Designing a minibinder for an SMI1/KNR4 family protein

The surface this binder covers, on an SMI1/KNR4 family protein from Bacteroidota, is built from loops, strands and stretches of helix, and mixes aromatic side chains with charged ones. The 67-residue binder meets it with an N-terminal loop and its first and third helices. Every complex here is a computer model, and every outcome is a prediction drawn from those models, not a measurement.

Target sequence: MLLFNSITDVINYLKTNLDDTDITLNKGASKNQIEAVENAYNIKLPDDIRQFYEFADGFISEEDQFRIIDLNEIITDRRDGNELHFAEYLTYCDMWGLKVEPDDHNRYSITYPYKGDIILTNSFTEFLRRFLTGGVFETGGLYDWRDKIIKLQN

Starting binder, initially the best design so far: MKKRYYFSKKFLKKVFENLDDEEVVKELLKEIGVTDEEDFEEFYEILTYGYENNRDKIEKYFEEDEN

Predicted structure:
């Protein structure tokens, strides 16, 4: 079982264990790229999400066909509702979103738009823990976790 | 450890070309190991959702091979 207390723990896990994964990390994002996405969406990125993107400007998991989307693509994918989608599965067959509170950039929600824009978690660290635990489809992975969240809300 | 459902680019294109026929998609997905009914229903829902909401990205992805 993966146990992460912070995004720093996720970053250290990836640095140490990358060869045991199917993940390819992008080069970390520059300050200018972070400012560009913040300007495009009129937000300030949460500190933990900024820290992750400074480490890696997204990543690709080839076997899970899952991406944390790089900042330039997040900017070009900006939609009419100003929804920020930072992760995708199977060539945008599914997506995950970010909503940042306007008055406190460290208060945010990770959302799942397909199922009615439900809130999955308030922790990017937890989102990544779930993916690293079971990918998209395995026990403990994103879909198993989503289904448990939906069940508890009903 | 992980449950492996892998869609090659060619296979995914074939699935999308037949998306309007649920029974054809069901038989196609069996070819990559999707035999559980709940998993099939999940895939059919997200494939349909993705194509209706992100058609341009999906079609562009396949156009790169047709140049």
């Amino acid at each position: 079982m993966l146990l992460f207390n912070s995004i720093t723990d996720v970053i250290n896990y990836l640095k140490t264990n990358l060869d045991d994964t199917d993940i390819t990390l992008n080069k970390g994002a520059s300050k200018n790229q972070i400012e560009a996405v913040e300007n495009a969406y009129n937000i300030k990125l949460p500190d933990d999400i900024r820290q992750f993107y400074e480490f890696a400007d997204g990543f690709i998991s080839e076997e899970d066909q899952f991406r944390i989307i790089d900042l330039n693509e997040i900017i070009t994918d900006r939609r009419d509702g100003n929804e920020l989608h930072f992760a995708e599965y199977l060539t945008y067959c599914d997506m995950w979103g970010l909503k940042v509170e306007p008055d406190d950039h460290n208060r945010y929600s990770i959302t799942y738009p397909y199922k009615g824009d439900i809130i999955l978690t308030n922790s990017f660290t937890e989102f990544l823990r779930r993916f690293l635990t079971g990918g998209v489809f395995e026990t403990g992975g994103l879909y198993d976790w989503r289904d448990k969240i939906i069940k508890l809300q009903n | 450890m992980k449950k492996r459902y892998y869609f090659s680019k060619k296979f995914l294109k074939k699935v999308f070309e037949n998306l309007d026929d649920e029974e054809v998609v069901k038989e196609l997905l069996k070819e990559i190991g999707v035999t559980d009914e709940e998993d099939f229903e999940e895939f059919y829902e997200i494939l349909t959702y993705g194509y209706e909401n992100n058609r341009d990205k999906i079609e562009k992805y396949f156009e790169e091979d047709e140049n």

Binder Tyr6 lies against target Gln65 and Leu12 against target Leu90, while Glu45 meets target Tyr114 and forms a salt bridge with Lys115. Does Y6I/L12I/E45A make a better or a worse binder?

Prediction: A much worse one. Ile6 moves to target Glu63, and Ile12 keeps the old contact. Ala45 has no charge to offer target Lys115, a plausible part of the loss.

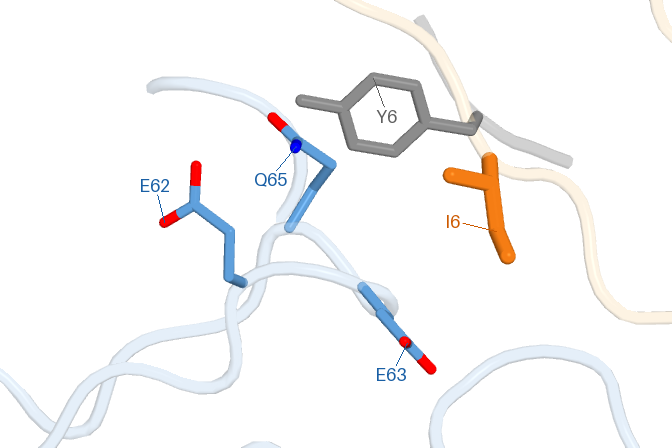
Y6I near target Glu62, Glu63 and Gln65, with the old side chain gray, the new one orange and target residues blue. Here and below, any dashes link polar atoms that lie close in one sampled model; only those that persist from model to model count as bonds in the text.

Besides Tyr6 at target Gln65, the binder has Glu42 touching target Phe137 and pairing with Arg146, and Ile46 against target Tyr89 and Tyr143. How does Y6R/E42F/I46A change binding?

Prediction: It erodes binding severely. The model cannot place this binder reliably, so its contacts are unknown. Shrinking Ile46 may leave a gap beside the target's tyrosines.

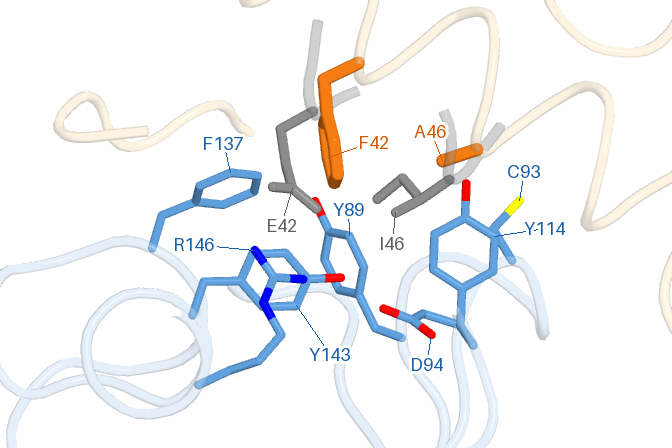
E42F/I46A with target Tyr89, Phe137, Tyr143 and Arg146.

Binder Phe7 touches target Leu90 and hydrogen-bonds through its backbone to Gln65. Phe43 rests on target Tyr89 and Phe137, and Ile58 on target Thr91. What does F7H/F43L/I58H do to binding?

Prediction: It impairs binding. The histidines hydrogen-bond to target Gln65 and the Thr91 backbone, but His7 leaves target Leu90 and Leu43 leaves target Tyr89. Polar contacts apparently do not repay the lost nonpolar packing.

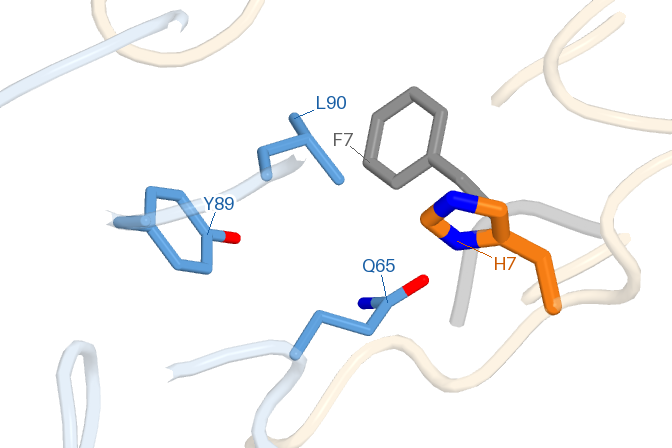
F7H with target Gln65, Tyr89 and Leu90.

Binder Lys2 touches target Glu138, Tyr6 meets target Gln65, and Glu42 and Phe43 share target Phe137. Is K2L/Y6F/E42D/F43W expected to bind more strongly?

Prediction: No, far more weakly. Phe6 and Trp43 keep their predecessors' partners, but Leu2 and Asp42 find no lasting ones. The shorter acid may be unable to reach target Arg146.

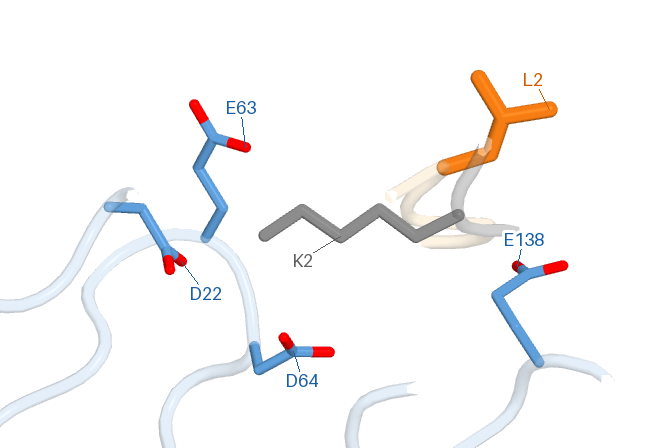
K2L near target Glu63, Asp64 and Glu138.

Binder Met1 has no stable contact, Phe43 lies against target Tyr89 and Phe137, and Tyr61 against target Thr91. Would M1R/F43Y/Y61R bind any differently from the best design so far?

Prediction: Yes, more strongly, and all three mutations carry forward. Tyr43 keeps its ring contacts, hydrogen-bonds to target Tyr89 and reaches Leu90. Arg61 forms a salt bridge with target Glu73 and touches Thr91 and Tyr92, despite the positive Arg67 nearby. Arg1 only grazes target Glu138. Adding polar bonds while preserving packing probably helps, though no mutation is tested alone.

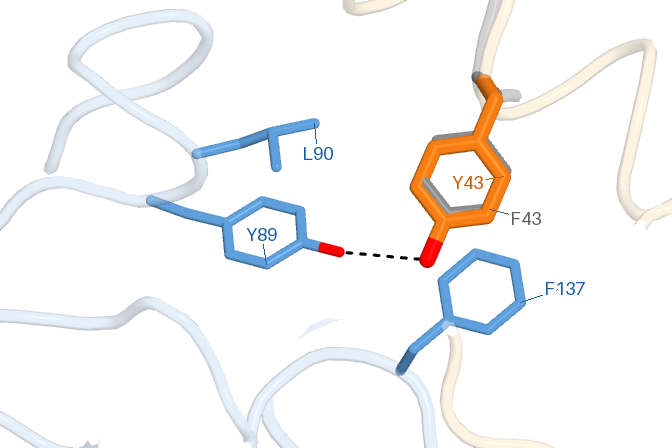
F43Y with target Tyr89, Leu90 and Phe137.

Binder Asp39 now touches target Phe137, while Leu47 skims target Leu90 and Cys93, and Gly50 skims target Tyr92 and Cys93. D39A/L47K/G50H: keep or toss?

Prediction: Toss; binding worsens greatly. No dependable bound arrangement emerges. Histidine may crowd the space glycine leaves, and lysine may bring charge into nonpolar surroundings.

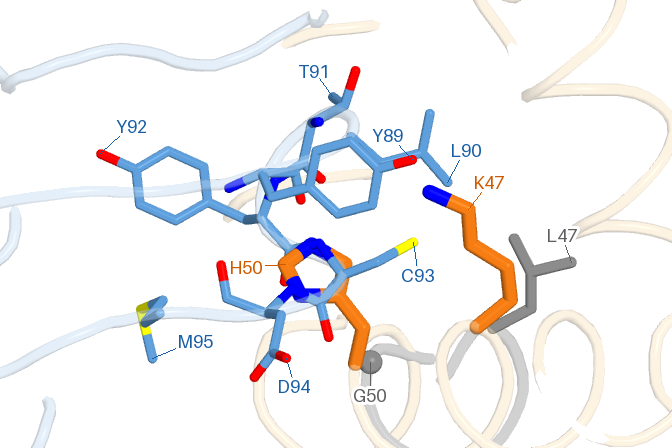
G50H/L47K laid onto the earlier design's pose, with target Leu90, Tyr92 and Cys93.

Binder Arg4 forms salt bridges with target Glu63, Asp64 and Glu138. Tyr43 bonds to target Tyr89, Ile46 touches target Tyr143, and Tyr49 touches target Tyr114. Does R4Y/Y43F/I46R/Y49F give a better or a worse binder?

Prediction: A far worse one. Arg46 pairs with target Asp94 but sits near the like-charged Arg146, while Phe49 retains its contact. Losing the binder's Arg4 salt bridges and Tyr43 hydrogen bond probably contributes.

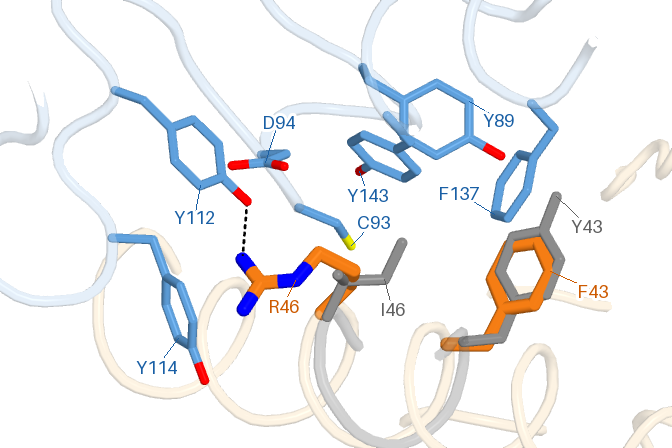
I46R/Y43F with target Tyr89, Asp94, Tyr114 and Tyr143.

Binder Lys2 lies on target Phe137, Arg4 faces the acidic patch, Tyr6 hydrogen-bonds to target Glu62, and Leu12 meets target Leu90. In brief, how does K2Y/R4T/Y6F/L12Q change binding?

Prediction: It weakens binding sharply. Gln12 adds a hydrogen bond to target Thr91, but Tyr2 disengages, Phe6 loses its hydrogen bond, and Thr4 only brushes the acids. The missing charge at position 4 is again a suspect.

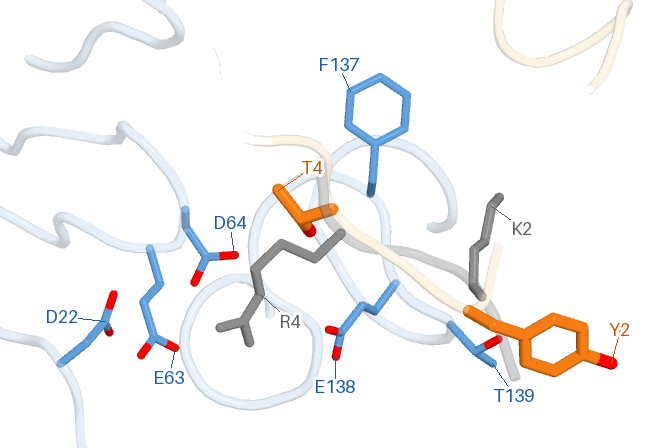
R4T/K2Y with target Glu63, Asp64, Phe137 and Glu138.

Binder Tyr49 rests on target Tyr114, Asn54 hydrogen-bonds to the target's Tyr92 backbone, and Phe62 touches target Thr91. What is the effect of Y49F/N54E/F62M?

Prediction: It impairs binding. Phe49 and Met62 keep the same partners. Glu54 gains a salt bridge with target Arg79 but gives up the backbone bond, and binder Glu45 parts from target Lys115. The exchange seems unfavorable.

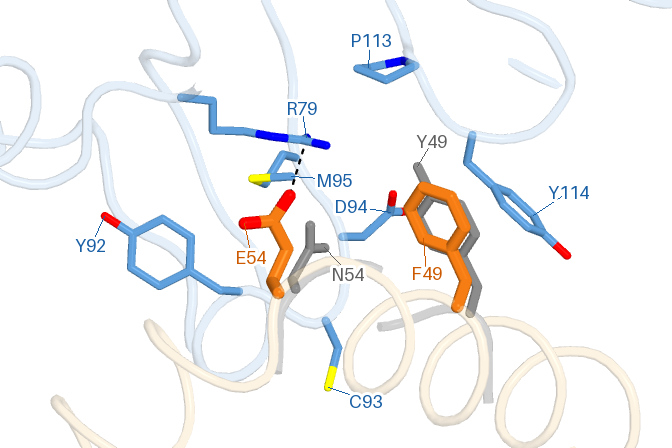
N54E/Y49F with target Arg79, Tyr92, Met95 and Tyr114.

Binder Phe7 holds target Gln65 and Leu90, Gly50 and Asn54 lie by target Tyr92, and Arg61 pairs with target Glu73. Should F7L/G50A/N54T/R61V bind more strongly?

Prediction: No, much more weakly. The binder docks differently, with Leu7 at target Cys93 and Asp94 and Val61 at target Phe137. The original fit seems to depend on some of the replaced residues.

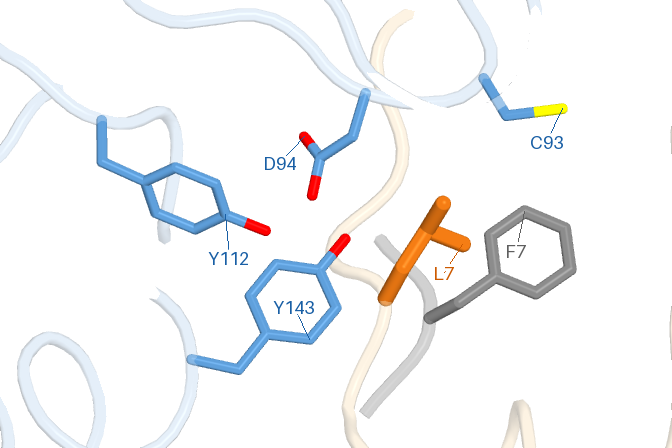
F7L with target Cys93, Asp94 and Tyr143, the old binder laid onto the new pose.

Binder Lys9 and Phe62 touch target Thr91, Phe16 touches target Cys93, and Lys57 lies along target Asp77 and Tyr92. Would K9L/F16V/K57R/F62W bind any differently?

Prediction: Yes, more weakly. Leu9 keeps its contact and Arg57 engages target Asp77, but Val16 and Trp62 fall out of contact. Binder Lys60 and Arg61 also lose their salt bridges. These losses probably outweigh what Arg57 adds.

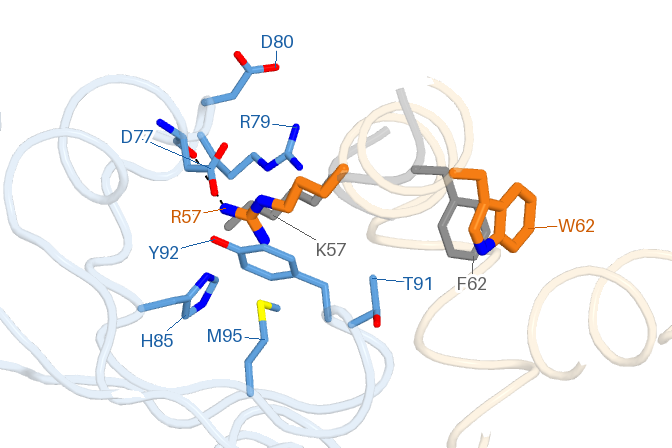
K57R/F62W with target Asp77, Arg79, Thr91 and Tyr92.

Binder Lys2 touches target Phe137, while Tyr6, Asn54 and Arg61 make polar bonds to target Glu62, Tyr92 and Glu73, respectively. K2V/Y6T/N54L/R61V: keep or toss?

Prediction: Toss; binding falls steeply. Val2 stays on target Phe137 and Leu54 rests on target Tyr92, but Thr6 and Val61 hardly reach the target. Those polar bonds all vanish, a likely cost.

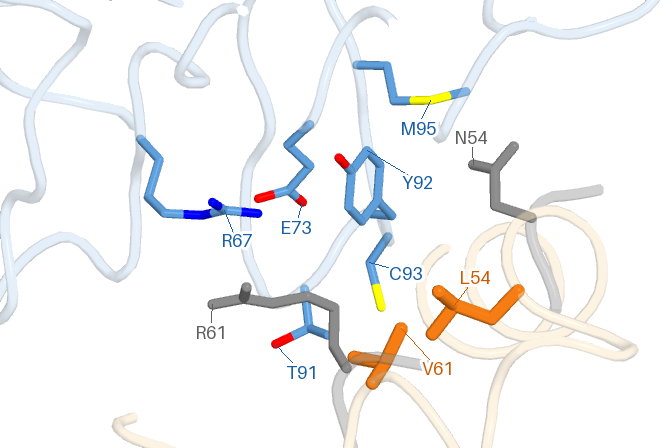
N54L/R61V with target Glu73, Thr91 and Tyr92.

Binder Arg1 grazes target Glu138, Arg4 pairs with the acidic patch, Phe7 meets target Gln65 and Leu90, and Asn54 bonds to target Tyr92. Is R1L/R4Y/F7W/N54S a better or a worse binder?

Prediction: A much worse one. The binder shifts and Leu1 loses touch. Ser54 preserves the backbone bond and Trp7 adds one to target Glu63, but Tyr4 cannot form salt bridges. Lost charge and extra bulk at position 7 may both matter.

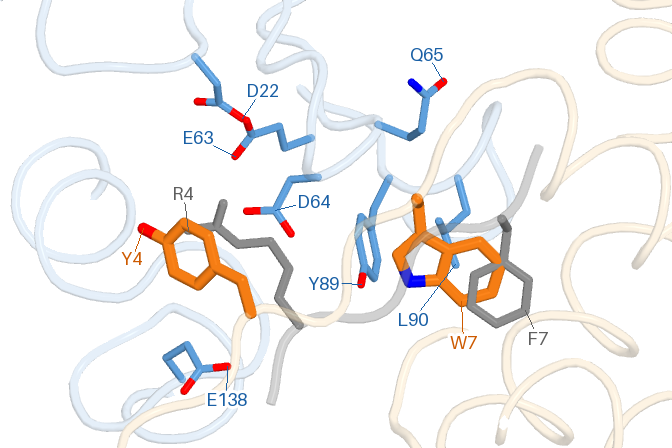
F7W/R4Y with target Glu63, Asp64, Gln65, Leu90 and Glu138.

Binder Lys2 touches target Phe137, Ile46 touches target Tyr143, Lys57 lies along target Asp77 and Tyr92, and Lys60 pairs with that same aspartate. How does K2L/I46L/K57R/K60R change binding?

Prediction: It boosts binding, and this becomes the best design so far. Leu2 stays on target Phe137, and Leu46 settles among target Tyr89, Cys93, Asp94 and Tyr114. Arg57 hydrogen-bonds to target His85 and the Asp77 backbone, despite nearby Arg79. Arg60 keeps the salt bridge and adds target Thr76. Better packing and arginine's extra hydrogen-bond donors plausibly help, but K2L and K57R also appear in weaker designs, so the credit belongs to the combination.

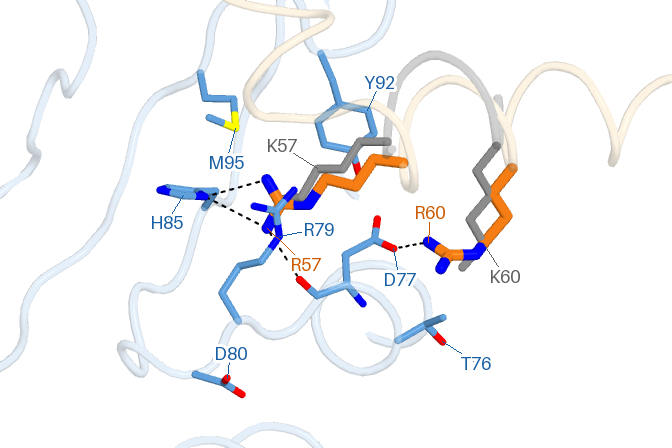
K57R/K60R with target Thr76, Asp77, Arg79 and His85.

Binder Arg1 now hydrogen-bonds to target Thr139, and Tyr6 to target Glu62. The backbone of Asn53 bonds to target Arg79, which Asp56 just brushes. What does R1K/Y6F/N53S/D56E do to binding?

Prediction: It leaves binding about the same, and is not adopted. Those hydrogen bonds disappear and Glu56 makes no lasting contact, while Phe6 still lies against target Gln65. The bonds seem dispensable, suggesting that Y6F is not the main cause of earlier losses.

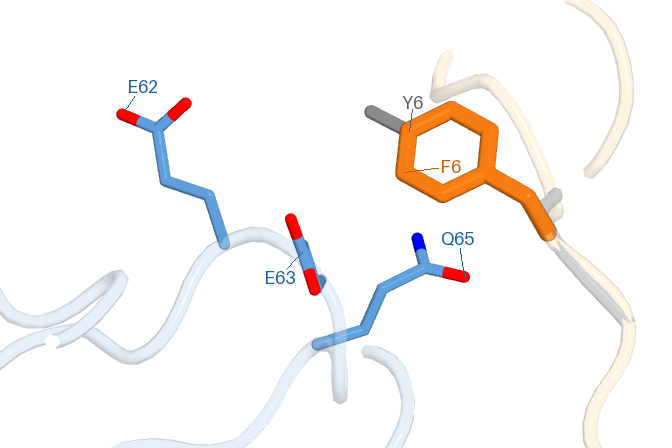
Y6F with target Glu62, Glu63 and Gln65.

Binder Lys3 skims target Phe137. Arg4 pairs with target Glu63 and Asp64, Arg60 with target Asp77, and Arg61 with target Glu73. Is K3P/R4E/R60N/R61Q expected to bind more strongly?

Prediction: No, far more weakly. Pro3 stays peripheral, Glu4 faces the like charges of target Asp64 and Glu138, and Asn60 scarcely reaches target Asp77. Gln61 retains a hydrogen bond to target Glu73. Lost charge complementarity is the likely explanation.

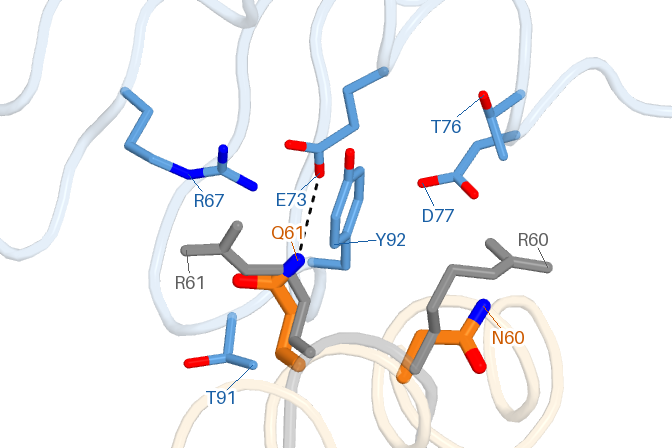
R61Q/R60N with target Glu73, Asp77, Thr91 and Tyr92.

Binder Lys3 borders target Phe137, Leu12 touches target Leu90, Tyr43 bonds to target Tyr89, and Asn53 to target Arg79. Would K3L/L12V/Y43W/N53K bind any differently from the best design so far?

Prediction: Yes, much more weakly. Leu3, Val12 and Lys53 keep the old contacts. Trp43 touches target Tyr89, Leu90 and Phe137 but lacks the hydrogen bond. The contacts do not fully explain so large a drop.

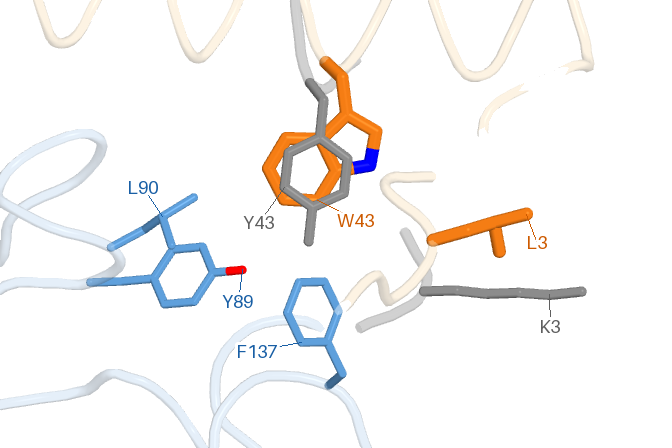
Y43W/K3L with target Tyr89, Leu90 and Phe137.

Binder Lys3 sits lightly on target Phe137, Phe7 holds target Gln65 and Leu90, and Tyr43 leans on target Tyr89. K3T/F7H/Y43E: keep or toss?

Prediction: Toss; binding worsens markedly. Thr3 grazes target Glu138, His7 detaches, and Glu43 makes only glancing contacts. Polar replacements probably suit this largely nonpolar patch poorly.

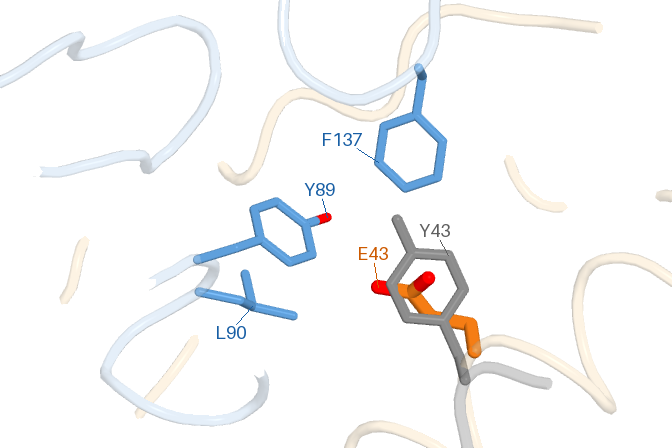
Y43E with target Tyr89, Leu90 and Phe137.

The best design overall carries M1R/K2L/F43Y/I46L/K57R/K60R/Y61R. Its modeled interface is confident, and it is predicted to bind more strongly than the start.

Final binder: RLKRYYFSKKFLKKVFENLDDEEVVKELLKEIGVTDEEDFEEYYELLTYGYENNRDRIERRFEEDEN

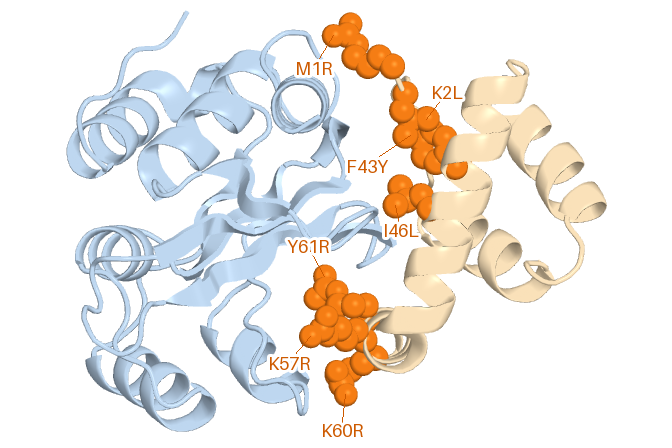
The whole final complex, with the target pale blue, the binder pale orange and side chains that differ from the start as orange spheres.

What does this target want? With the caveat that mutations always come in groups, the predictions favor nonpolar and aromatic cover over target Tyr89, Leu90 and Cys93, supplied by binder Phe7, Leu12, Phe16, Tyr43 and Leu46. Around that core they favor matched charges: arginine at binder position 4 for target Glu63 and Asp64, at 57 and 60 for target Asp77, and at 61 for target Glu73, with binder Glu45 opposite target Lys115. They also favor keeping binder Gly50 small and Asn54 bonded to the target's Tyr92 backbone.

Binder positions 1, 53 and 56 appear to tolerate conservative changes, as does the ring at 6. The predictions discourage removing the positive charge at 4, replacing Phe7, putting tryptophan or an acid at 43, and shrinking or charging the side chain at 46.